Biochemist: The surface this nanobody covers on DarP, a ribosomal maturation protein from Escherichia coli O81, consists of helices and an adjoining loop.

The target sequence is: MTKQPEDWLDDVPGDDIEDEDDEIIWVSKSEIKRDAEELKRLGAEIVDLGKNALDKIPLDADLRAAIELAQRIKMEGRRRQLQLIGKMLRQRDVEPIRQALDKLKNRHNQQVVLFHKLENLRDRLIDQGDDAIAEVLNLWPDADRQQLRTLIRNAKKEKEGNKPPKSARQIFQYLRELAENEG

The starting nanobody is: EVQLVESGGGLVQPGRSLTLSCAASGFTVSNSDMGWYRQAPGKQRELVALIWVAETWYADSVKGRFTISRDNAKNSIYLQMNSLRPEDTALYYCAKVPVGSDDGDADEYAYWGQGTQVTVSS

Folding the sequences together gives this model.
């Protein structure tokens, strides 16, 4: 409990405030509590990341160990661990961490858009056959036309019989591999 | 190493609901085709639900009652089972389903968890 005596020289330079010391102190405590809650939320967001995403966040060894522990422990200990992570974040410049999280979200959105495009192309391949194969070859000239024809025929049979869609899955994976090999 | 841990099974009355969970490690669920299989006593293991990318597939016996979903942040998949029937009694397995050139053997090439028992009886 910091006091508000006449001897505030080494504290906060809020000397121009008349009778609002309690409001200033209360606002300051409220800001400290809000900042702590924001850092706890940031820590929870990091704890919710998968392993590959976590490797992309700039974490020092102590902070990374605390986050990995929170990922493993059960609910009662996890809440206390998240509070500790929030305190650890307060002692650091968190802006690089926020920027890395924002980059991951943007990359995720780009991947979602690509996957929707590939799903649409797969559906057109199954529905339209050779016309859509020509589209694939315009995008990726090294694509295997006969493999696509075989997969399309099998996908139609599987859909008609409500069988597991193994060939449709193979078409999507093939398109994904073509897109990832763009160079 | 690849590891799948199922949970959420139990004994329930007909008409009730359960949610199965599967936590994965050693691979990324969002980049994988994932399925739920079940095996009743004396029967072969059967695929009941599949999720890949944003698409799902369900066996006729569970369509409309079961819903598969994915949480990429937790690297997990789920099976929501509604309107459970005695014939849903089985050991339920989470699996990473391979994308292969052969058309039949998800059972032979899938990575499996230990399973979670669901028993539906009065």
């Amino acid at each position: 409990m910091t006091k508000q005596p006449e001897d505030w020289l080494d504290d906060v330079p809020g000397d121009d405030i008349e009778d609002e010391d309690d409001e200033i102190i209360w606002v300051s405590k409220s800001e400290i509590k809000r900042d702590a809650e924001e850092l706890k939320r940031l820590g929870a967001e990091i704890v919710d990341l998968g392993k590959n995403a976590l490797d992309k966040i700039p974490l020092d060894a102590d902070l990374r160990a605390a986050i990995e522990l929170a990922q493993r422990i059960k609910m009662e200990g996890r809440r206390r661990q998240l509070q500790l992570i929030g305190k650890m974040l307060r002692q650091r410049d968190v802006e690089p961490i926020r920027q890395a999280l924002d980059k991951l979200k943007n990359r995720h959105n780009q991947q979602v858009v690509l996957f929707h495009k590939l799903e649409n192309l797969r559906d057109r391949l199954i529905d339209q056959g050779d016309d859509a194969i020509a589209e694939v070859l315009n995008l990726w000239p090294d694509a295997d036309r006969q493999q696509l024809r075989t997969l399309i025929r099998n996908a139609k049979k599987e859909k008609e019989g409500n069988k597991p869609p193994k060939s449709a899955r193979q078409i999507f994976q093939y398109l994904r591999e073509l897109a990832e090999n763009e160079g | 190493e690849v590891q799948l841990v199922e949970s959420g099974g139990g004994l329930v009355q007909p008409g009730r609901s359960l949610t199965l969970s599967c936590a994965a490690s050693g691979f990324t669920v969002s980049n994988s085709d994932m399925g739920w299989y079940r095996q009743a006593p004396g029967k072969q293991r059967e695929l009941v639900a599949l999720i890949w990318v944003a698409e799902t597939w369900y066996a006729d016996s569970v369509k409309g009652r079961f819903t598969i979903s994915r949480d990429n942040a937790k690297n997990s998949i789920y099976l929501q089972m509604n309107s459970l029937r005695p014939e849903d009694t089985a050991l339920y397995y989470c699996a990473k389903v391979p994308v292969g050139s052969d058309d039949g053997d998800a059972d032979e090439y899938a990575y499996w968890g230990q399973g979670t028992q669901v028993t539906v009886s009065s």

Structural biologist: Every structure and binding outcome here is predicted, with nothing measured. Numbering runs sequentially along each chain, without an antibody scheme.

Biochemist: What does p.Trp57Ile do in the binder's CDR2?

Structural biologist: Computed binding goes down. Trp57 lies against target loop residues Lys163, Pro164 and Pro165, and hydrogen-bonds to Asn162 and the Lys163 backbone. The mutant cannot be placed reliably, perhaps because isoleucine lacks the broad ring and its NH donor. The start remains the parent sequence, the best so far.

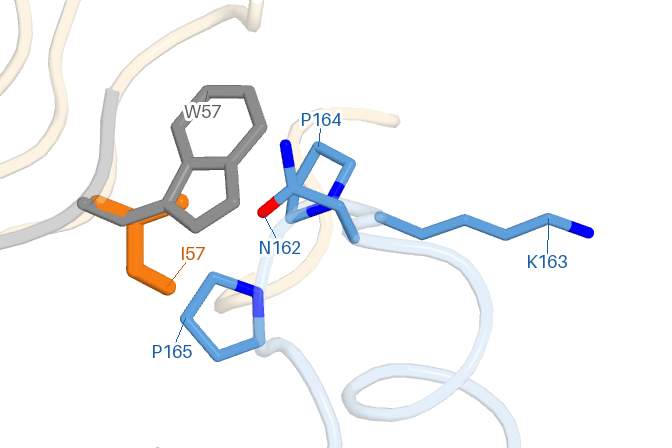
p.Trp57Ile is overlaid on the parent pose, with the old side chain gray, the new one orange, and target Asn162 to Pro165 blue. Throughout, dashed lines are the polar contacts of just the one model drawn; the discussion ignores those that don't recur across predictions.

Biochemist: And p.Ala54Ser together with p.Ser101Glu?

Structural biologist: This mutant is expected to be a stronger binder. In CDR2, Ser54 keeps alanine's backbone hydrogen bond to target Glu119 and adds one through its hydroxyl. In CDR3, Ser101 has no stable partner, whereas Glu101 grazes target Lys166. Either could contribute, and both enter the parent sequence.

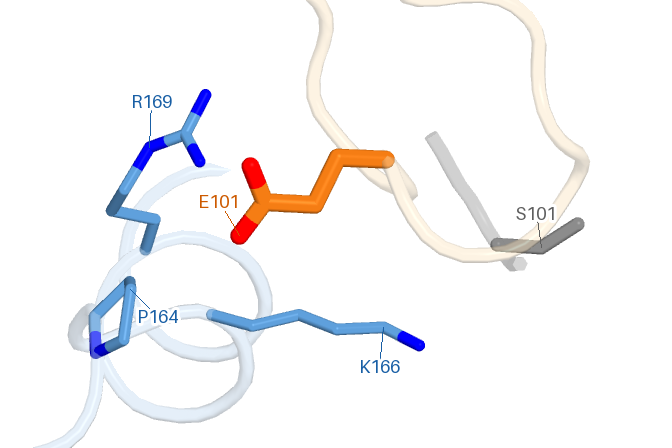
p.Ser101Glu appears near target Pro164, Lys166 and Arg169, with the old binder overlaid on the new pose.

Biochemist: What about p.Asn31Thr with p.Trp52Ala?

Structural biologist: The pair is expected to hurt. Trp52 in CDR2 rests against target Arg122, Pro165, Ala168 and Arg169, and alanine keeps none of those contacts. In CDR1, Asn31 only brushes target Gln111, Phe115 and Arg176, while Thr31 packs against the first two and hydrogen-bonds to Arg176 through its backbone. Losing the ring plausibly outweighs that gain, though the effects are not separated. Neither is kept.

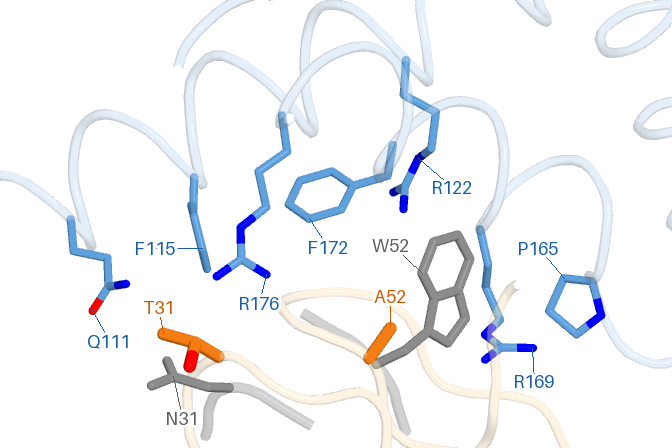
p.Trp52Ala and p.Asn31Thr are shown with target residues including Gln111, Phe115, Arg122 and Arg169.

Biochemist: How does p.Trp52Phe fare?

Structural biologist: Computed binding goes up, so Phe52 joins the parent sequence. It still meets target Pro165 and Arg169, though no longer Arg122 or Ala168. A smaller aromatic ring may fit more comfortably, but the contacts alone don't explain the gain.

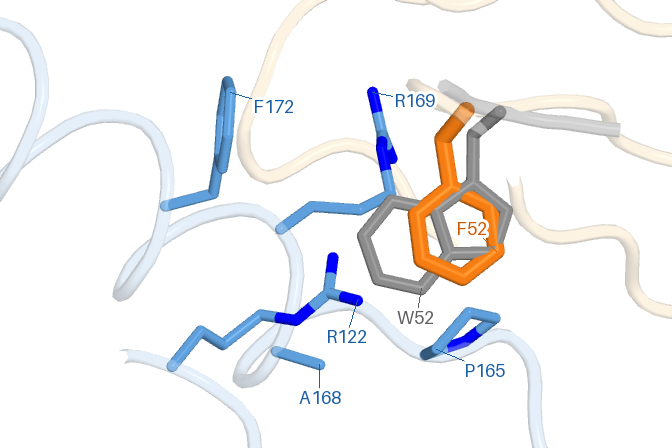
p.Trp52Phe sits among target Arg122, Pro165, Ala168, Arg169 and Phe172.

Biochemist: And p.Trp57Ile in this background?

Structural biologist: It is expected to be a much weaker binder. In the parent sequence, the indole still packs and hydrogen-bonds along the target loop; with isoleucine, the pose is again uncertain. Trp57 stays.

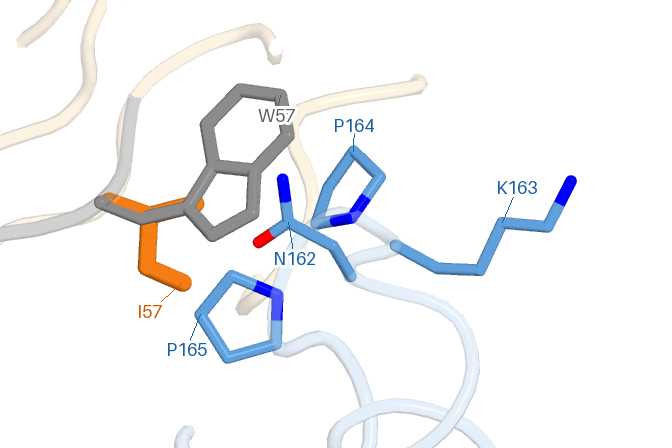
p.Trp57Ile is superimposed on the parent pose beside target Asn162 to Pro165.

Biochemist: What happens with p.Ser54Trp?

Structural biologist: Computed binding drops sharply. Tryptophan spreads over target Val112, Phe115, His116 and Glu119, but gives up serine's hydrogen bonds to Glu119. Extra packing apparently cannot replace a polar partner for that carboxylate, and Ser54 is retained.

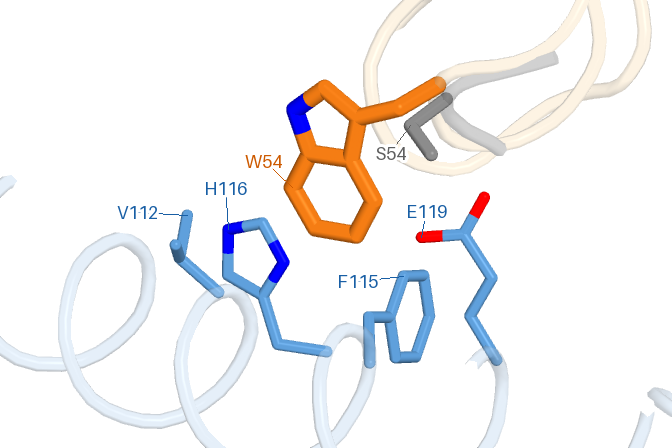
p.Ser54Trp faces target Val112, Phe115, His116 and Glu119.

Biochemist: What about p.Asp33Gln in CDR1?

Structural biologist: That is expected to hurt badly. Asp33 lies against target Arg169 and forms a salt bridge with it. Glutamine is longer and uncharged, and either difference might explain why no dependable pose emerges. The parent sequence stands.

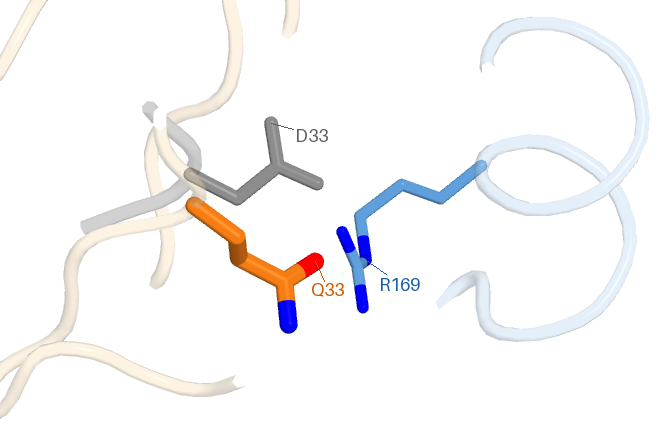
p.Asp33Gln is shown with target Arg169.

Biochemist: And p.Asp102Tyr in CDR3?

Structural biologist: Computed binding falls steeply, so Asp102 stays. Aspartate just skims target Lys166, while tyrosine packs against it and Pro164. However, binder Leu50 loses target Pro165, and binder Val97 loses its packing and backbone hydrogen bond with target Arg169. The bulky ring may be displacing neighbouring parts of the interface.

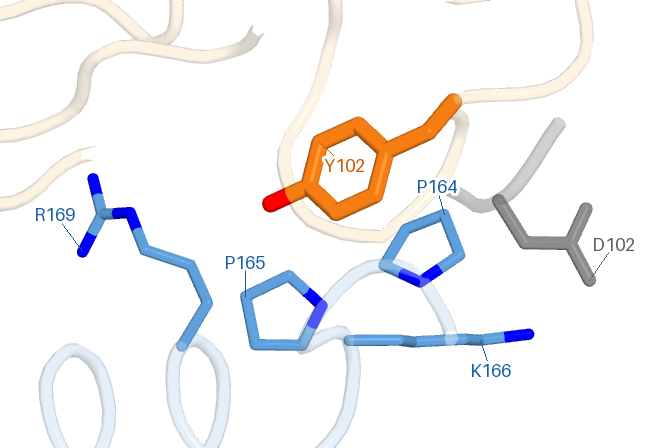
p.Asp102Tyr appears beside target Pro164, Pro165, Lys166 and Arg169.

Biochemist: How does p.Asp33Tyr compare?

Structural biologist: It is expected to be a weaker binder than the parent sequence. Tyr33 still touches target Arg169 and gains a hydrogen bond to target Arg122, but the salt bridge is gone. Binder Phe52 shifts from target Pro165 and Arg169 to Phe115 and Phe172, and binder Val53 trades target Phe172 for His116. This rearrangement seems not to repay the lost charge. Asp33 remains.

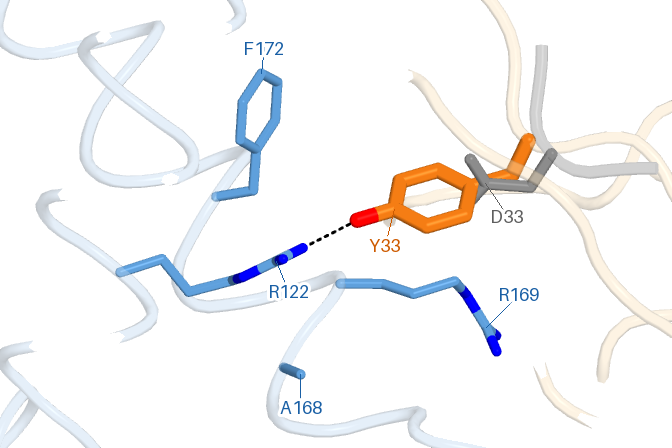
p.Asp33Tyr is drawn with target Arg122, Ala168, Arg169 and Phe172.

Biochemist: What does p.Glu55Ser do in CDR2?

Structural biologist: It is expected to help, and is carried forward. Glu55 forms a salt bridge with target Arg122, but sits close to the target's acidic Glu119 and Asp123. Serine hydrogen-bonds to Arg122 and, through both backbone and hydroxyl, to Glu119. Binder Phe52 also gains packing against Arg122. Relieving repulsion while adding hydrogen bonds probably outweighs the lost bridge.

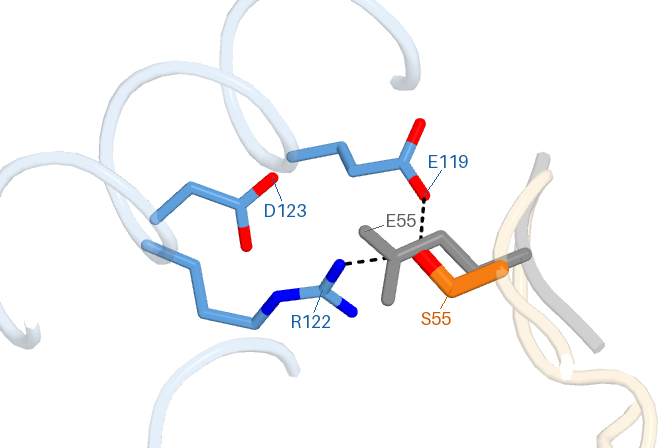
p.Glu55Ser faces target Glu119, Arg122 and Asp123.

Biochemist: And p.Pro98Leu in CDR3?

Structural biologist: Computed binding is essentially unchanged. Both residues hydrogen-bond to target Arg169 through their backbone, which may be why the swap matters little. Pro98 stays.

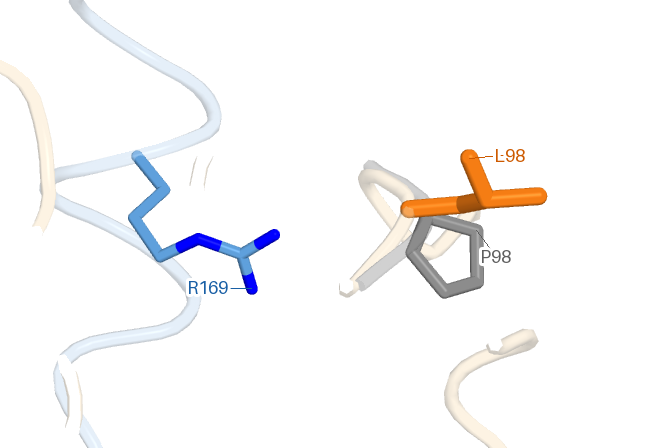
p.Pro98Leu appears next to target Arg169.

Biochemist: What about p.Trp57Leu with p.Val99Asp?

Structural biologist: Together they are expected to hurt greatly, and neither is adopted. In the parent sequence, Trp57 covers the target loop, and Val99 in CDR3 leans on target Gln170 and Gln173. The mutant has no trustworthy pose. The isoleucine mutants make the missing indole a likely cause, but a charge in place of valine could contribute.

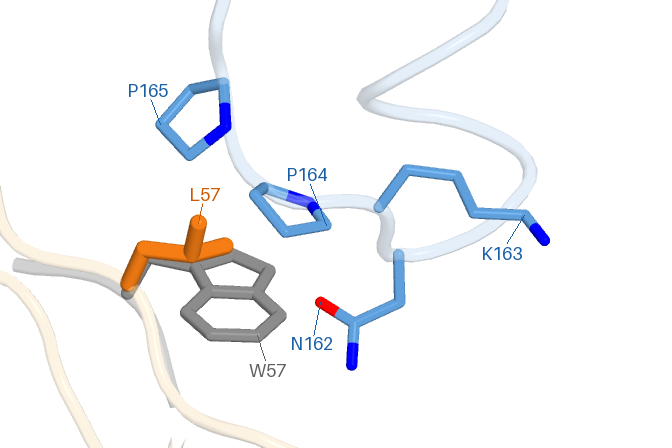
p.Trp57Leu is overlaid on the parent pose near target Asn162 to Pro165.

Biochemist: How does p.Asp33Asn fare?

Structural biologist: Computed binding goes far down, and the binder's placement becomes uncertain. Asparagine is nearly aspartate's shape but neutral, which suggests that the charge facing target Arg169 is what counts. Asp33 is kept.

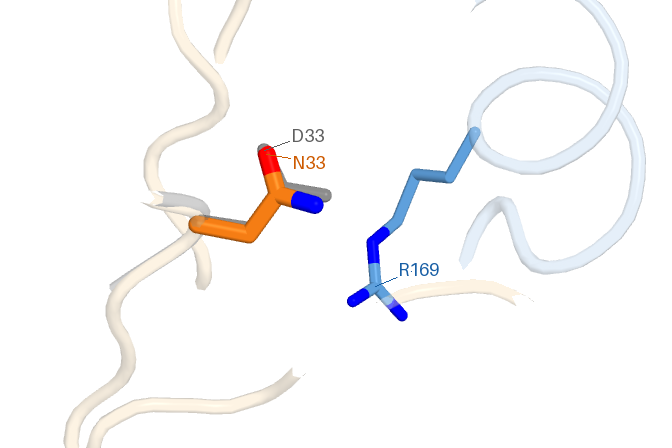
p.Asp33Asn is superimposed on the parent pose beside target Arg169.

Biochemist: And p.Phe27Leu in CDR1?

Structural biologist: It is expected to make little difference. Phe27 only grazes target Asn52, and leucine has no lasting contact, so the position looks peripheral. The parent sequence is unchanged.

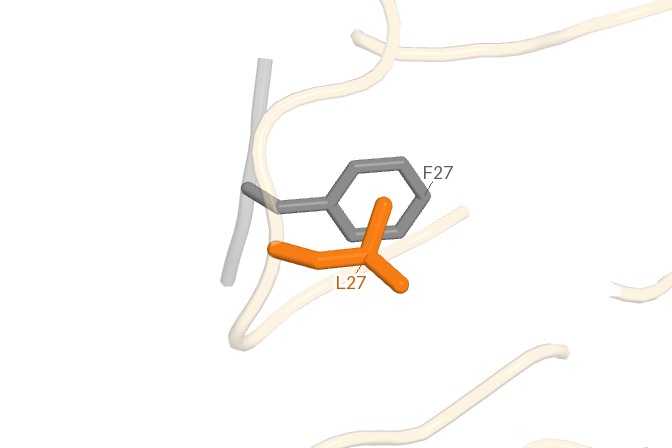
p.Phe27Leu is shown with no target residue near enough to draw.

Biochemist: What does p.Gly100Asp do in CDR3?

Structural biologist: Computed binding holds about level, and Gly100 stays. Glycine's backbone hydrogen bond to target Gln170 gives way to a glancing contact, while binder framework residue Asp60 gains packing against target Asn162. These changes may offset each other.

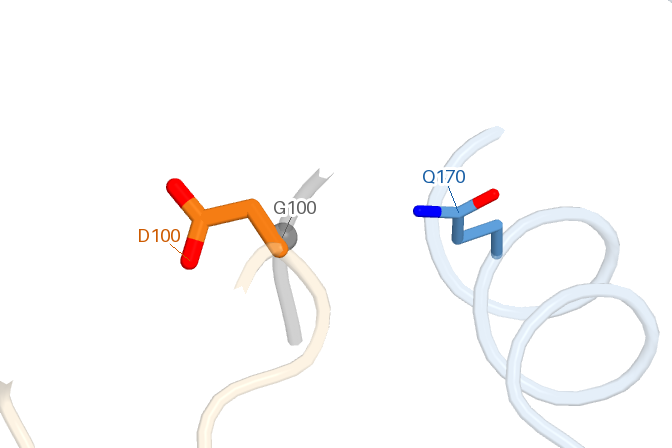
p.Gly100Asp appears beside target Gln170.

Biochemist: Which design comes out best overall?

Structural biologist: The one carrying p.Trp52Phe, p.Ala54Ser, p.Glu55Ser and p.Ser101Glu, which is expected to be a much stronger binder than the start.

Its sequence is: EVQLVESGGGLVQPGRSLTLSCAASGFTVSNSDMGWYRQAPGKQRELVALIFVSSTWYADSVKGRFTISRDNAKNSIYLQMNSLRPEDTALYYCAKVPVGEDDGDADEYAYWGQGTQVTVSS

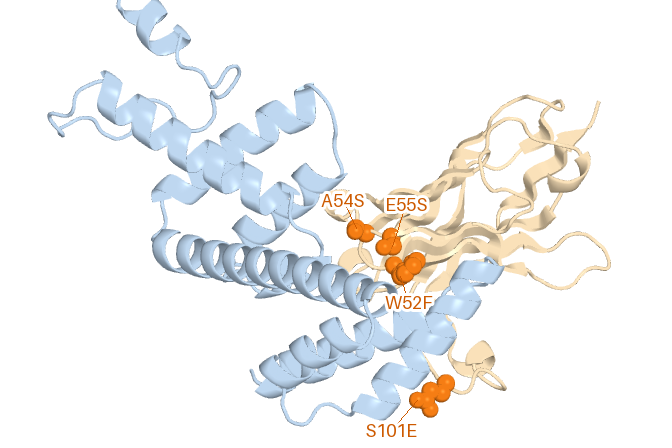
The whole final complex shows the target in pale blue, the binder in pale orange, and side chains that differ from the start as orange spheres.

Biochemist: So what does this target want from a binder?

Structural biologist: The predictions favor a negative charge at binder position 33, paired with target Arg169, and tryptophan at 57 across the target's Asn162 to Pro165 loop. They prefer phenylalanine to tryptophan at 52, and small hydroxyl side chains at 54 and 55 near target Glu119 and Arg122, although Ser54's advantage over alanine is seen only alongside Glu101. Binder Val53 supplies hydrophobic packing against target Phe115 and Phe172, while CDR3 hydrogen-bonds through its backbone to target Lys166, Arg169 and Gln170.

On the binder, the predictions tolerate the swaps made at 27, 98 and 100. They disfavor neutralizing 33, replacing the indole at 57 with an aliphatic side chain, leaving an acid at 55, or putting bulky aromatics at 54 or 102.